# Shaping a minibinder for a bacterial acetyltransferase

The target is bacterial 2,3,4,5-tetrahydropyridine-2,6-dicarboxylate N-acetyltransferase.

Target sequence: MLHDFNNINPELGEKVFMAEGCHIIGKVTIEEKSSIWFGAVLRGDDNYIKVGKGTNIQDNVVIHVSRDTNPTIIGNYVTVGHSAIIHGATIGDNCLIGMGSIIMDGCVIGKNTIIGAGSLVTGDKKIPEGVLCLGSPAKVVRKLSENEIKKINESAEHYIKLAETYYNK

Starting minibinder, 68 residues: MSKFLKYLAKKMKQAKDQRQYDYLLFVFEMYDNGIDYTEDAMEIIADMLIEHYGYTEELGQEFKDNHN

This is the structural model for those sequences.
Amino acid sequence: MLHDFNNINPELGEKVFMAEGCHIIGKVTIEEKSSIWFGAVLRGDDNYIKVGKGTNIQDNVVIHVSRDTNPTIIGNYVTVGHSAIIHGATIGDNCLIGMGSIIMDGCVIGKNTIIGAGSLVTGDKKIPEGVLCLGSPAKVVRKLSENEIKKINESAEHYIKLAETYYNK
Amino acid sequence: MSKFLKYLAKKMKQAKDQRQYDYLLFVFEMYDNGIDYTEDAMEIIADMLIEHYGYTEELGQEFKDNHN
């Protein structure tokens, strides 16, 4: 469901899929071919949320912002796994945010990065590009290979195709 | 399927709840997609299983042993 906040309505690009039970509120921009899955909540009231193209926001993900200080900005072809929480953070293109992870205010996740399931990225952390990051609290474990980075992109492409299946129902 | 992937599939079947299953599925899918786990990564994963997902320390050690 789309909801306004102070007469500001979410803006959706072409072929954005919204599953039943999701809520998108206020200052939220979602670019083309992205998908918002069942029970996800994107609340752009105290600041704005931007979601790039071809990005999937999976079931029960919660995205919020920090008033005045930290919007949430998510790049292109990002996979945000089930029940992740992203609060006032910037996520680079082609990242995989593992299910159940918590990304805290002021964090910047470099492009082409995997954040493992259940990880806690504590406030104001800057995670380099192209790394595998695991744990609670999260630690950079190693760099990813070019093939591993390609696999991240294939996950996002899979969700684009999967959303088309639901869209054509 | 690799020996470690077979081990992971078995642990997924034995998972005590959905949270444990989902974490093991994440580990399985990353490894199946070519994400190799170094010794340091395996330590972190085992610690997560013990501290957050209901493994005993004995099961955590077994988990690490089955990667090698």

The site combines hydrophobic side chains (Leu96, Met99, Ile114, Leu132, Leu134, Val141), a stretch of small residues (Gly116, Ala117, Gly118) and charged groups (Arg142, Glu148, Lys151). The binder starts with helix 2 lying over Leu96, Met99 and Ala117, the following loop against Ile114, Arg142 and Glu148, and helix 3 on Leu134. Throughout, residues numbered above 68 are the target's, and the rest are the binder's.

Nothing here is measured; every structure and outcome is a prediction. Each round mutates the best design so far, and only improvements carry forward.

## Round 1

Tyr23 to Ile brings no real departure from the starting design's predicted affinity. Tyrosine rests on the target's Ala117, whereas isoleucine only grazes Ala117 and Gly118. New contacts from the binder's Phe26, Asn33 and Tyr37 may compensate. Tyr23 stays.

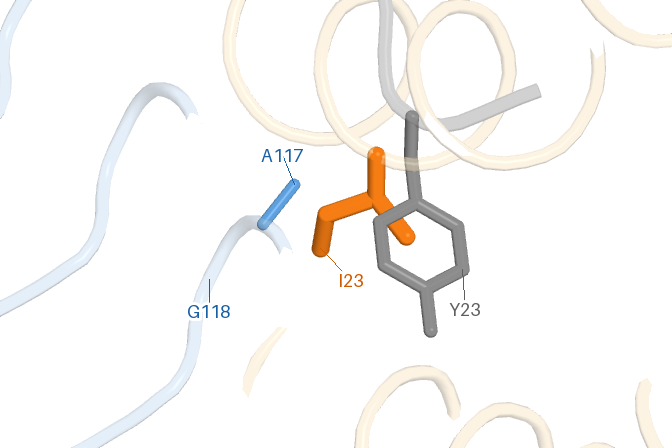
Tyr23 to Ile, with the old side chain gray, the new one orange, and the target's Ala117 and Gly118 blue. In every panel, a dashed line is a polar contact in that particular model; the description keeps to bonds found in a majority of the models.

## Round 2

As a result of Asp36 to Phe, Ile44 to Leu and His52 to Phe, predicted affinity decreases. Beforehand, Asp36 makes a backbone hydrogen bond to the target's Arg142, Ile44 sits on Leu134, and His52 skims Ser136. The variant cannot be placed reliably, and no single mutation can be blamed.

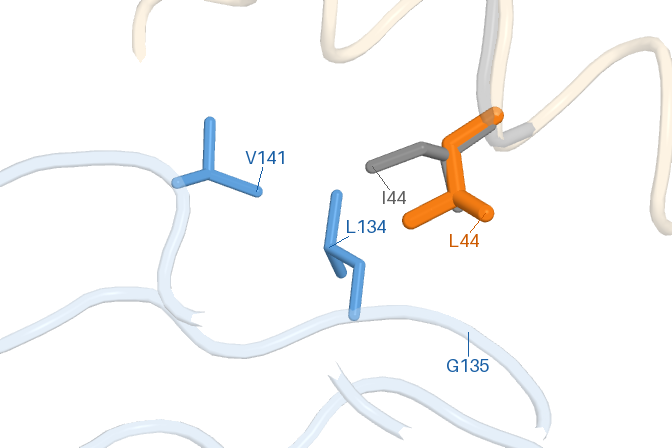
Ile44 to Leu, overlaid on the earlier pose beside the target's Leu134, Gly135 and Val141.

## Round 3

For Phe26 to Gly, computed binding is tighter. The ring lies against the target's Gly116 and Ala117, while glycine hardly reaches Met99 and Ala117. Its neighbours gain contacts: Tyr23 with Gly118, Leu25 with Met99, and Met30 with Gly116, although Met48 loses Gly118. Removing bulk probably lets helix 2 settle closer to these small target residues. Gly26 carries forward.

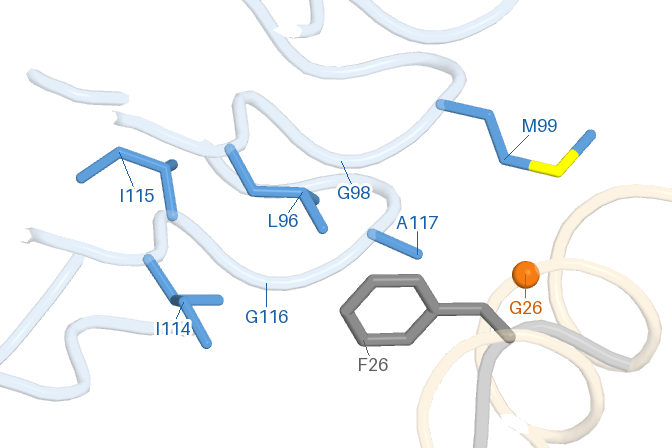
Phe26 to Gly near the target's Met99, Gly116 and Ala117.

## Round 4

Against the best design so far, the Asp40 to Leu variant ranks lower for predicted binding. Leucine turns a glancing contact with the target's Val141 into real packing, but the binder shifts. A local hydrophobic gain may come at the expense of the overall fit.

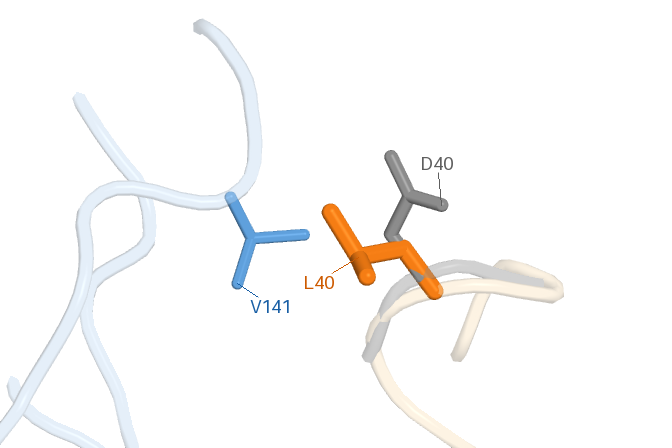
Asp40 to Leu beside the target's Val141.

## Round 5

Leu25 to Val, Met30 to Trp and Thr38 to Tyr bring a steep decline in predicted affinity. In the parent, Leu25 meets the target's Met99, Met30 covers Ile114 and Gly116, and Thr38 brushes Arg142. No dependable pose emerges afterwards. Tryptophan may be too large here, though its effect is not isolated.

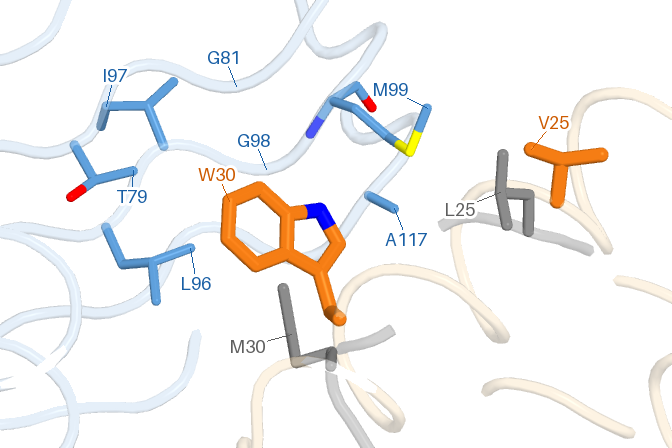
Met30 to Trp and Leu25 to Val near the target's Leu96, Met99 and Ala117.

## Round 6

With Gly26 to Asn, Met30 to His and Ala41 to Ile, predicted affinity falls sharply. Met30 had packed on the target's Ile114 and Gly116, while Gly26 and Ala41 made only light contact. The new arrangement is uncertain. Crowding at the two small positions and polarity at position 30 are both plausible causes.

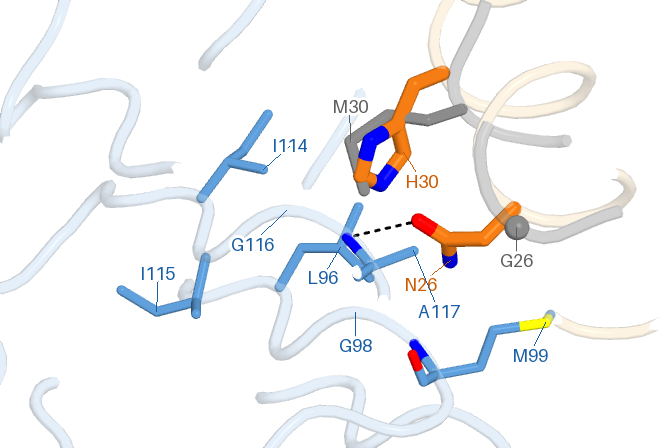
Met30 to His and Gly26 to Asn near the target's Leu96, Ile114 and Gly116.

## Round 7

Computed binding for Ile35 to Pro is weaker. Proline keeps isoleucine's contacts with the target's Ile114 and Glu148 and adds Leu132 and Leu144, so contacts do not explain the loss. Its ring restricts the backbone and might strain the binder's loop.

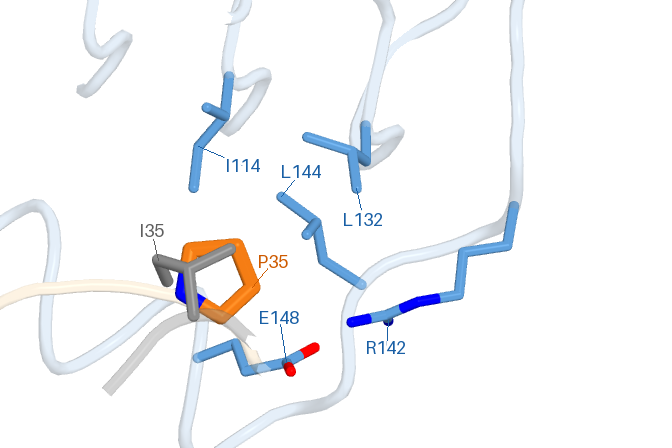
Ile35 to Pro among the target's Ile114, Leu132, Leu144 and Glu148.

## Round 8

The variant with Met30 to Leu, Asp36 to Glu and Ala41 to Glu ranks about level with the best design so far for predicted binding. Position 30 keeps the target's Ile114 and trades Gly116 for Leu96, and position 36 retains its backbone bond. Unlike alanine, Glu41 presses on Leu132, Leu134 and Val141 and forms a salt bridge with Arg142, but the binder's Ile45 loses Leu134. Gains and losses may cancel, and the variant is set aside.

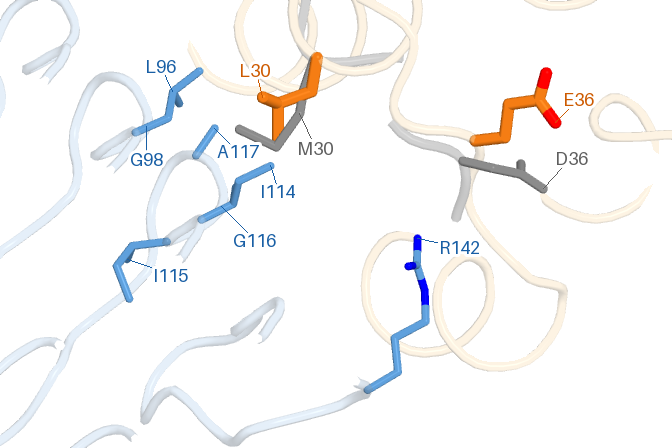
Met30 to Leu and Asp36 to Glu with the target's Leu96, Ile114 and Arg142.

## Round 9

Gly26 to Pro, Glu29 to Ala and Met30 to Leu produce a large decline in predicted affinity. Gly26 and Glu29 had lightly touched the target's Met99, with Met30 on Ile114 and Gly116; the variant has no trustworthy placement. Proline is the likeliest cause, since it lacks the backbone NH that a helix uses for hydrogen bonding.

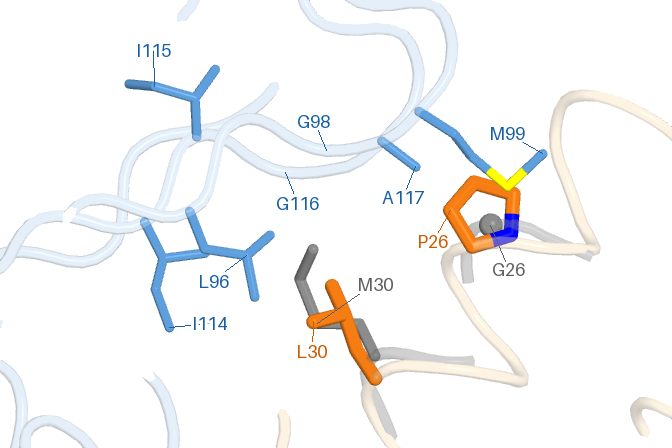
Met30 to Leu and Gly26 to Pro, overlaid on the earlier pose near the target's Leu96, Met99 and Ile114.

## Round 10

As a result of Met30 to Leu alone, predicted affinity increases. Leucine holds the target's Ile114 and gives up Gly116, so added contact is not the explanation. It is less flexible than methionine and favors helices, which may lower the cost of binding. Leu30 carries forward, and its companion mutations probably masked its benefit in rounds 8 and 9.

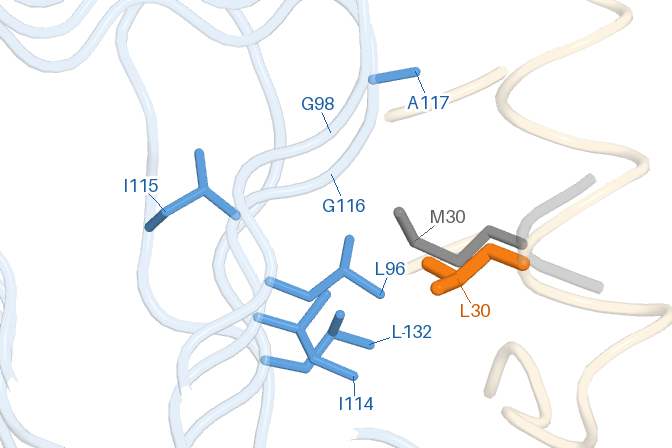
Met30 to Leu beside the target's Leu96, Ile114 and Gly116.

## Round 11

For Asn33 to Met, Asp36 to Glu and Asp40 to Glu, computed binding is far tighter. Where Asn33 scarcely reaches the target's Lys151, methionine lies against Leu96, Lys151 and Ile152. Glu36 keeps the backbone hydrogen bond to Arg142 and adds one to Glu148. Position 40 stays peripheral, now brushing Lys139 as well as Val141. Met33 plausibly extends the hydrophobic interface, but the credit belongs to the set, and all three carry forward.

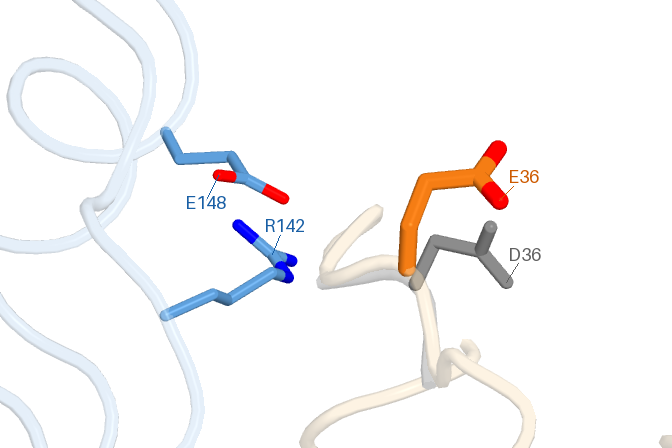
Asp36 to Glu with the target's Arg142 and Glu148.

## Round 12

Compared with this new best design, the Gly34 to Arg variant ranks lower for predicted binding. Either residue only skims the target's Glu148, and no salt bridge appears. The contacts leave the loss unexplained; perhaps the loop needs backbone angles that glycine adopts more easily.

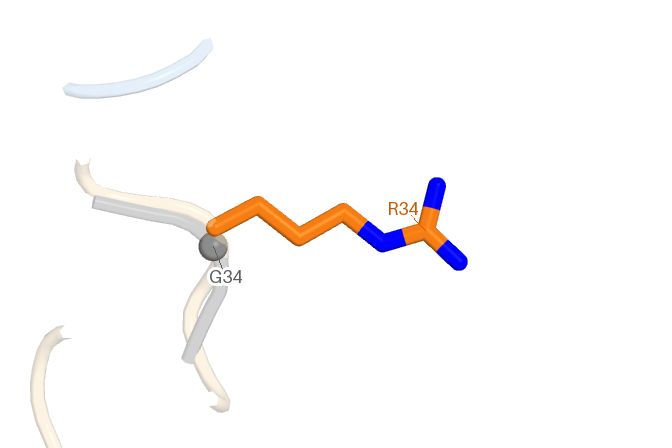
Gly34 to Arg, with no target residue near enough to draw.

## Round 13

Glu36 to Asp makes no appreciable difference to predicted affinity. The backbone bond to the target's Arg142 survives while the one to Glu148 goes. This reversal suggests that round 11 owes its gain mainly to Met33, Glu40 or both. Glu36 stays.

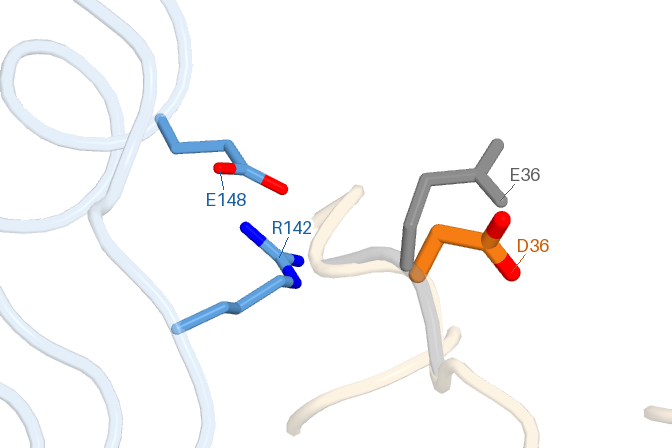
Glu36 to Asp with the target's Arg142 and Glu148.

## Round 14

With Ala41 to Trp, expected affinity drops steeply. Alanine sits lightly by the target's Leu134 and Val141. Tryptophan packs against Leu132 and Leu134, but the binder's Ile45 loses its hold on Leu134. The large ring may keep helix 3 from seating properly.

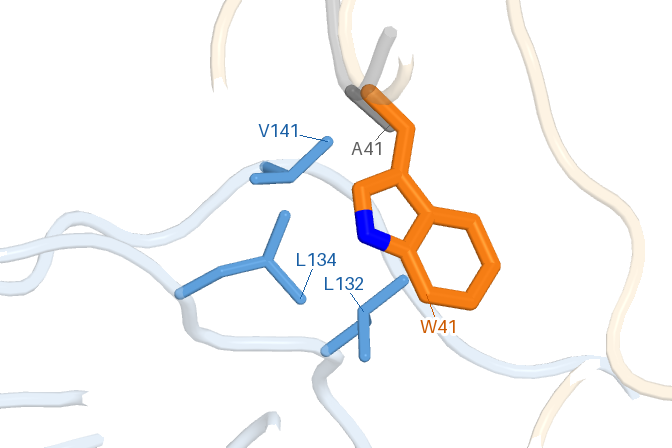
Ala41 to Trp beside the target's Leu132, Leu134 and Val141.

## Round 15

Computed binding for Ile35 to His is weaker. Histidine retains the target's Ile114 and Glu148 and hydrogen bonds to the latter, but loses Leu132. Nearby, Leu30 leaves Leu96 and Glu36 loses its bond to Glu148. The new polar contact apparently cannot repay the lost hydrophobic packing.

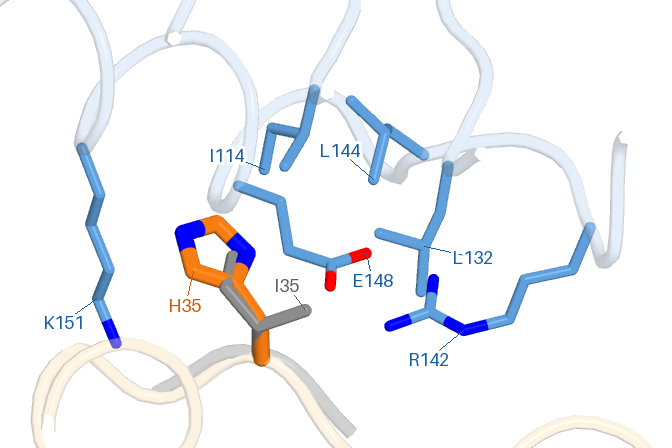
Ile35 to His among the target's Ile114, Leu132 and Glu148.

## Round 16

The Ile44 to Val variant ranks about equally with the best design so far for predicted binding. Both branched side chains rest on the target's Leu134, and the binder's His52 now meets Ser136. The position seems to tolerate one carbon fewer, but Ile44 stays.

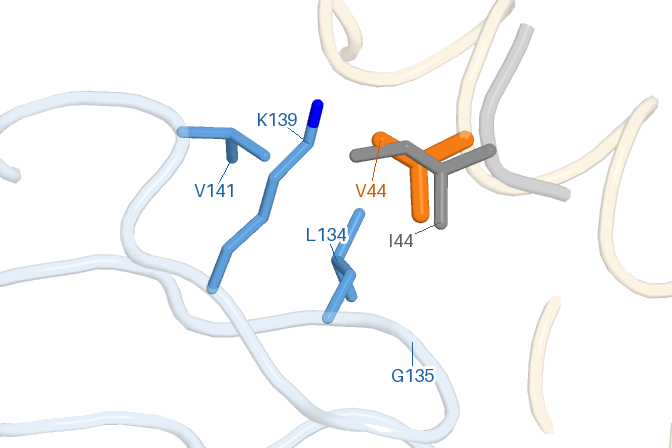
Ile44 to Val near the target's Leu134, Gly135, Lys139 and Val141.

## Round 17

Ile35 to Lys brings a decline in predicted affinity. Isoleucine touches the target's Ile114, Leu132 and Glu148, whereas lysine finds no lasting partner. Helix 2 also loosens: Asp22 loses Met99, and Leu30 and Met33 lose Leu96. A charge seems poorly suited to this largely hydrophobic spot, even with a glutamate nearby.

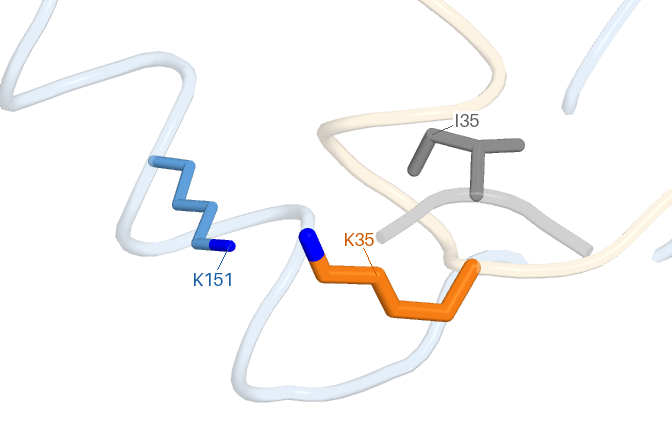
Ile35 to Lys near the target's Lys151, with the old binder overlaid on the new pose.

## Round 18

As a result of Ala9 to Glu, Ala41 to Glu and Leu59 to Glu, predicted affinity decreases. Glu41 again adds packing and a salt bridge to the target's Arg142, while Glu36 loses its bond to Glu148. Positions 9 and 59 make no persistent target contact before or after, but could affect the binder's fold. The three effects cannot be separated.

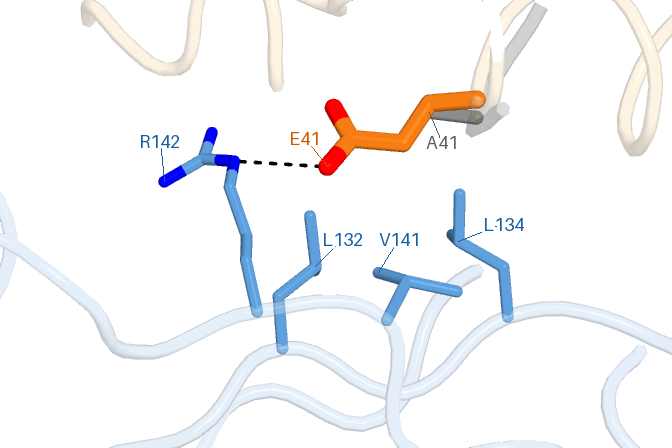
Ala41 to Glu with the target's Leu132, Leu134, Val141 and Arg142.

## Round 19

For Leu30 to Asn, computed binding is weaker. In the best design so far, leucine packs on the target's Leu96 and Ile114; asparagine merely grazes these and Gly116. The two side chains have similar shapes, which points to a need for hydrophobic character here.

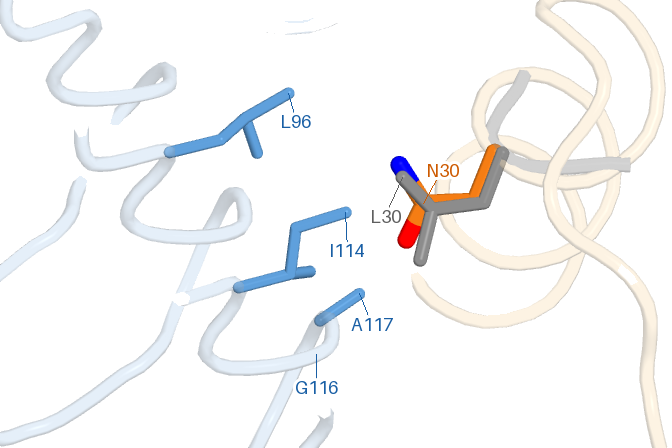
Leu30 to Asn beside the target's Leu96, Ile114 and Gly116.

## What this target wants from a binder

The best design overall comes from round 11 and is predicted to bind far better than the start. It carries Phe26 to Gly, Met30 to Leu, Asn33 to Met, Asp36 to Glu and Asp40 to Glu.

Final sequence: MSKFLKYLAKKMKQAKDQRQYDYLLGVFELYDMGIEYTEEAMEIIADMLIEHYGYTEELGQEFKDNHN

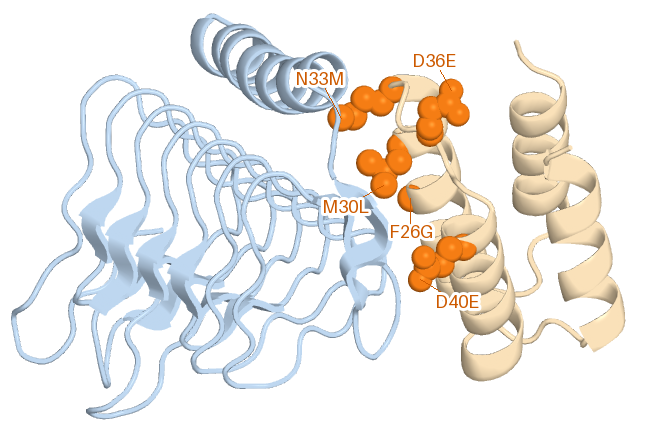
The final complex, with the target pale blue, the binder pale orange, and side chains that differ from the start as orange spheres.

On helix 2, the predictions favor glycine over a bulky ring at position 26, with Asp22 and Leu25 on the target's Met99 and Tyr23 on Ala117. They favor medium-sized hydrophobic side chains at positions 30, 33 and 35, where leucine, methionine and isoleucine together cover the target's Leu96, Ile114, Leu132 and Ile152. Support for Met33 comes only from a combined change.

In the loop, the predictions favor keeping Gly34 and the backbone hydrogen bond from position 36 to the target's Arg142, which either aspartate or glutamate supplies. On helix 3, they favor a small Ala41, with isoleucine or valine at position 44 joining Ile45 on the target's Leu134. Met48 covers Gly118, Gly135 and Ser136.

The choices to avoid, by these predictions, are asparagine at 30, arginine at 34, proline, histidine or lysine at 35, leucine at 40 and tryptophan at 41. Several of these add local contacts yet weaken predicted binding, so each side chain should be judged by how the whole binder sits on the target.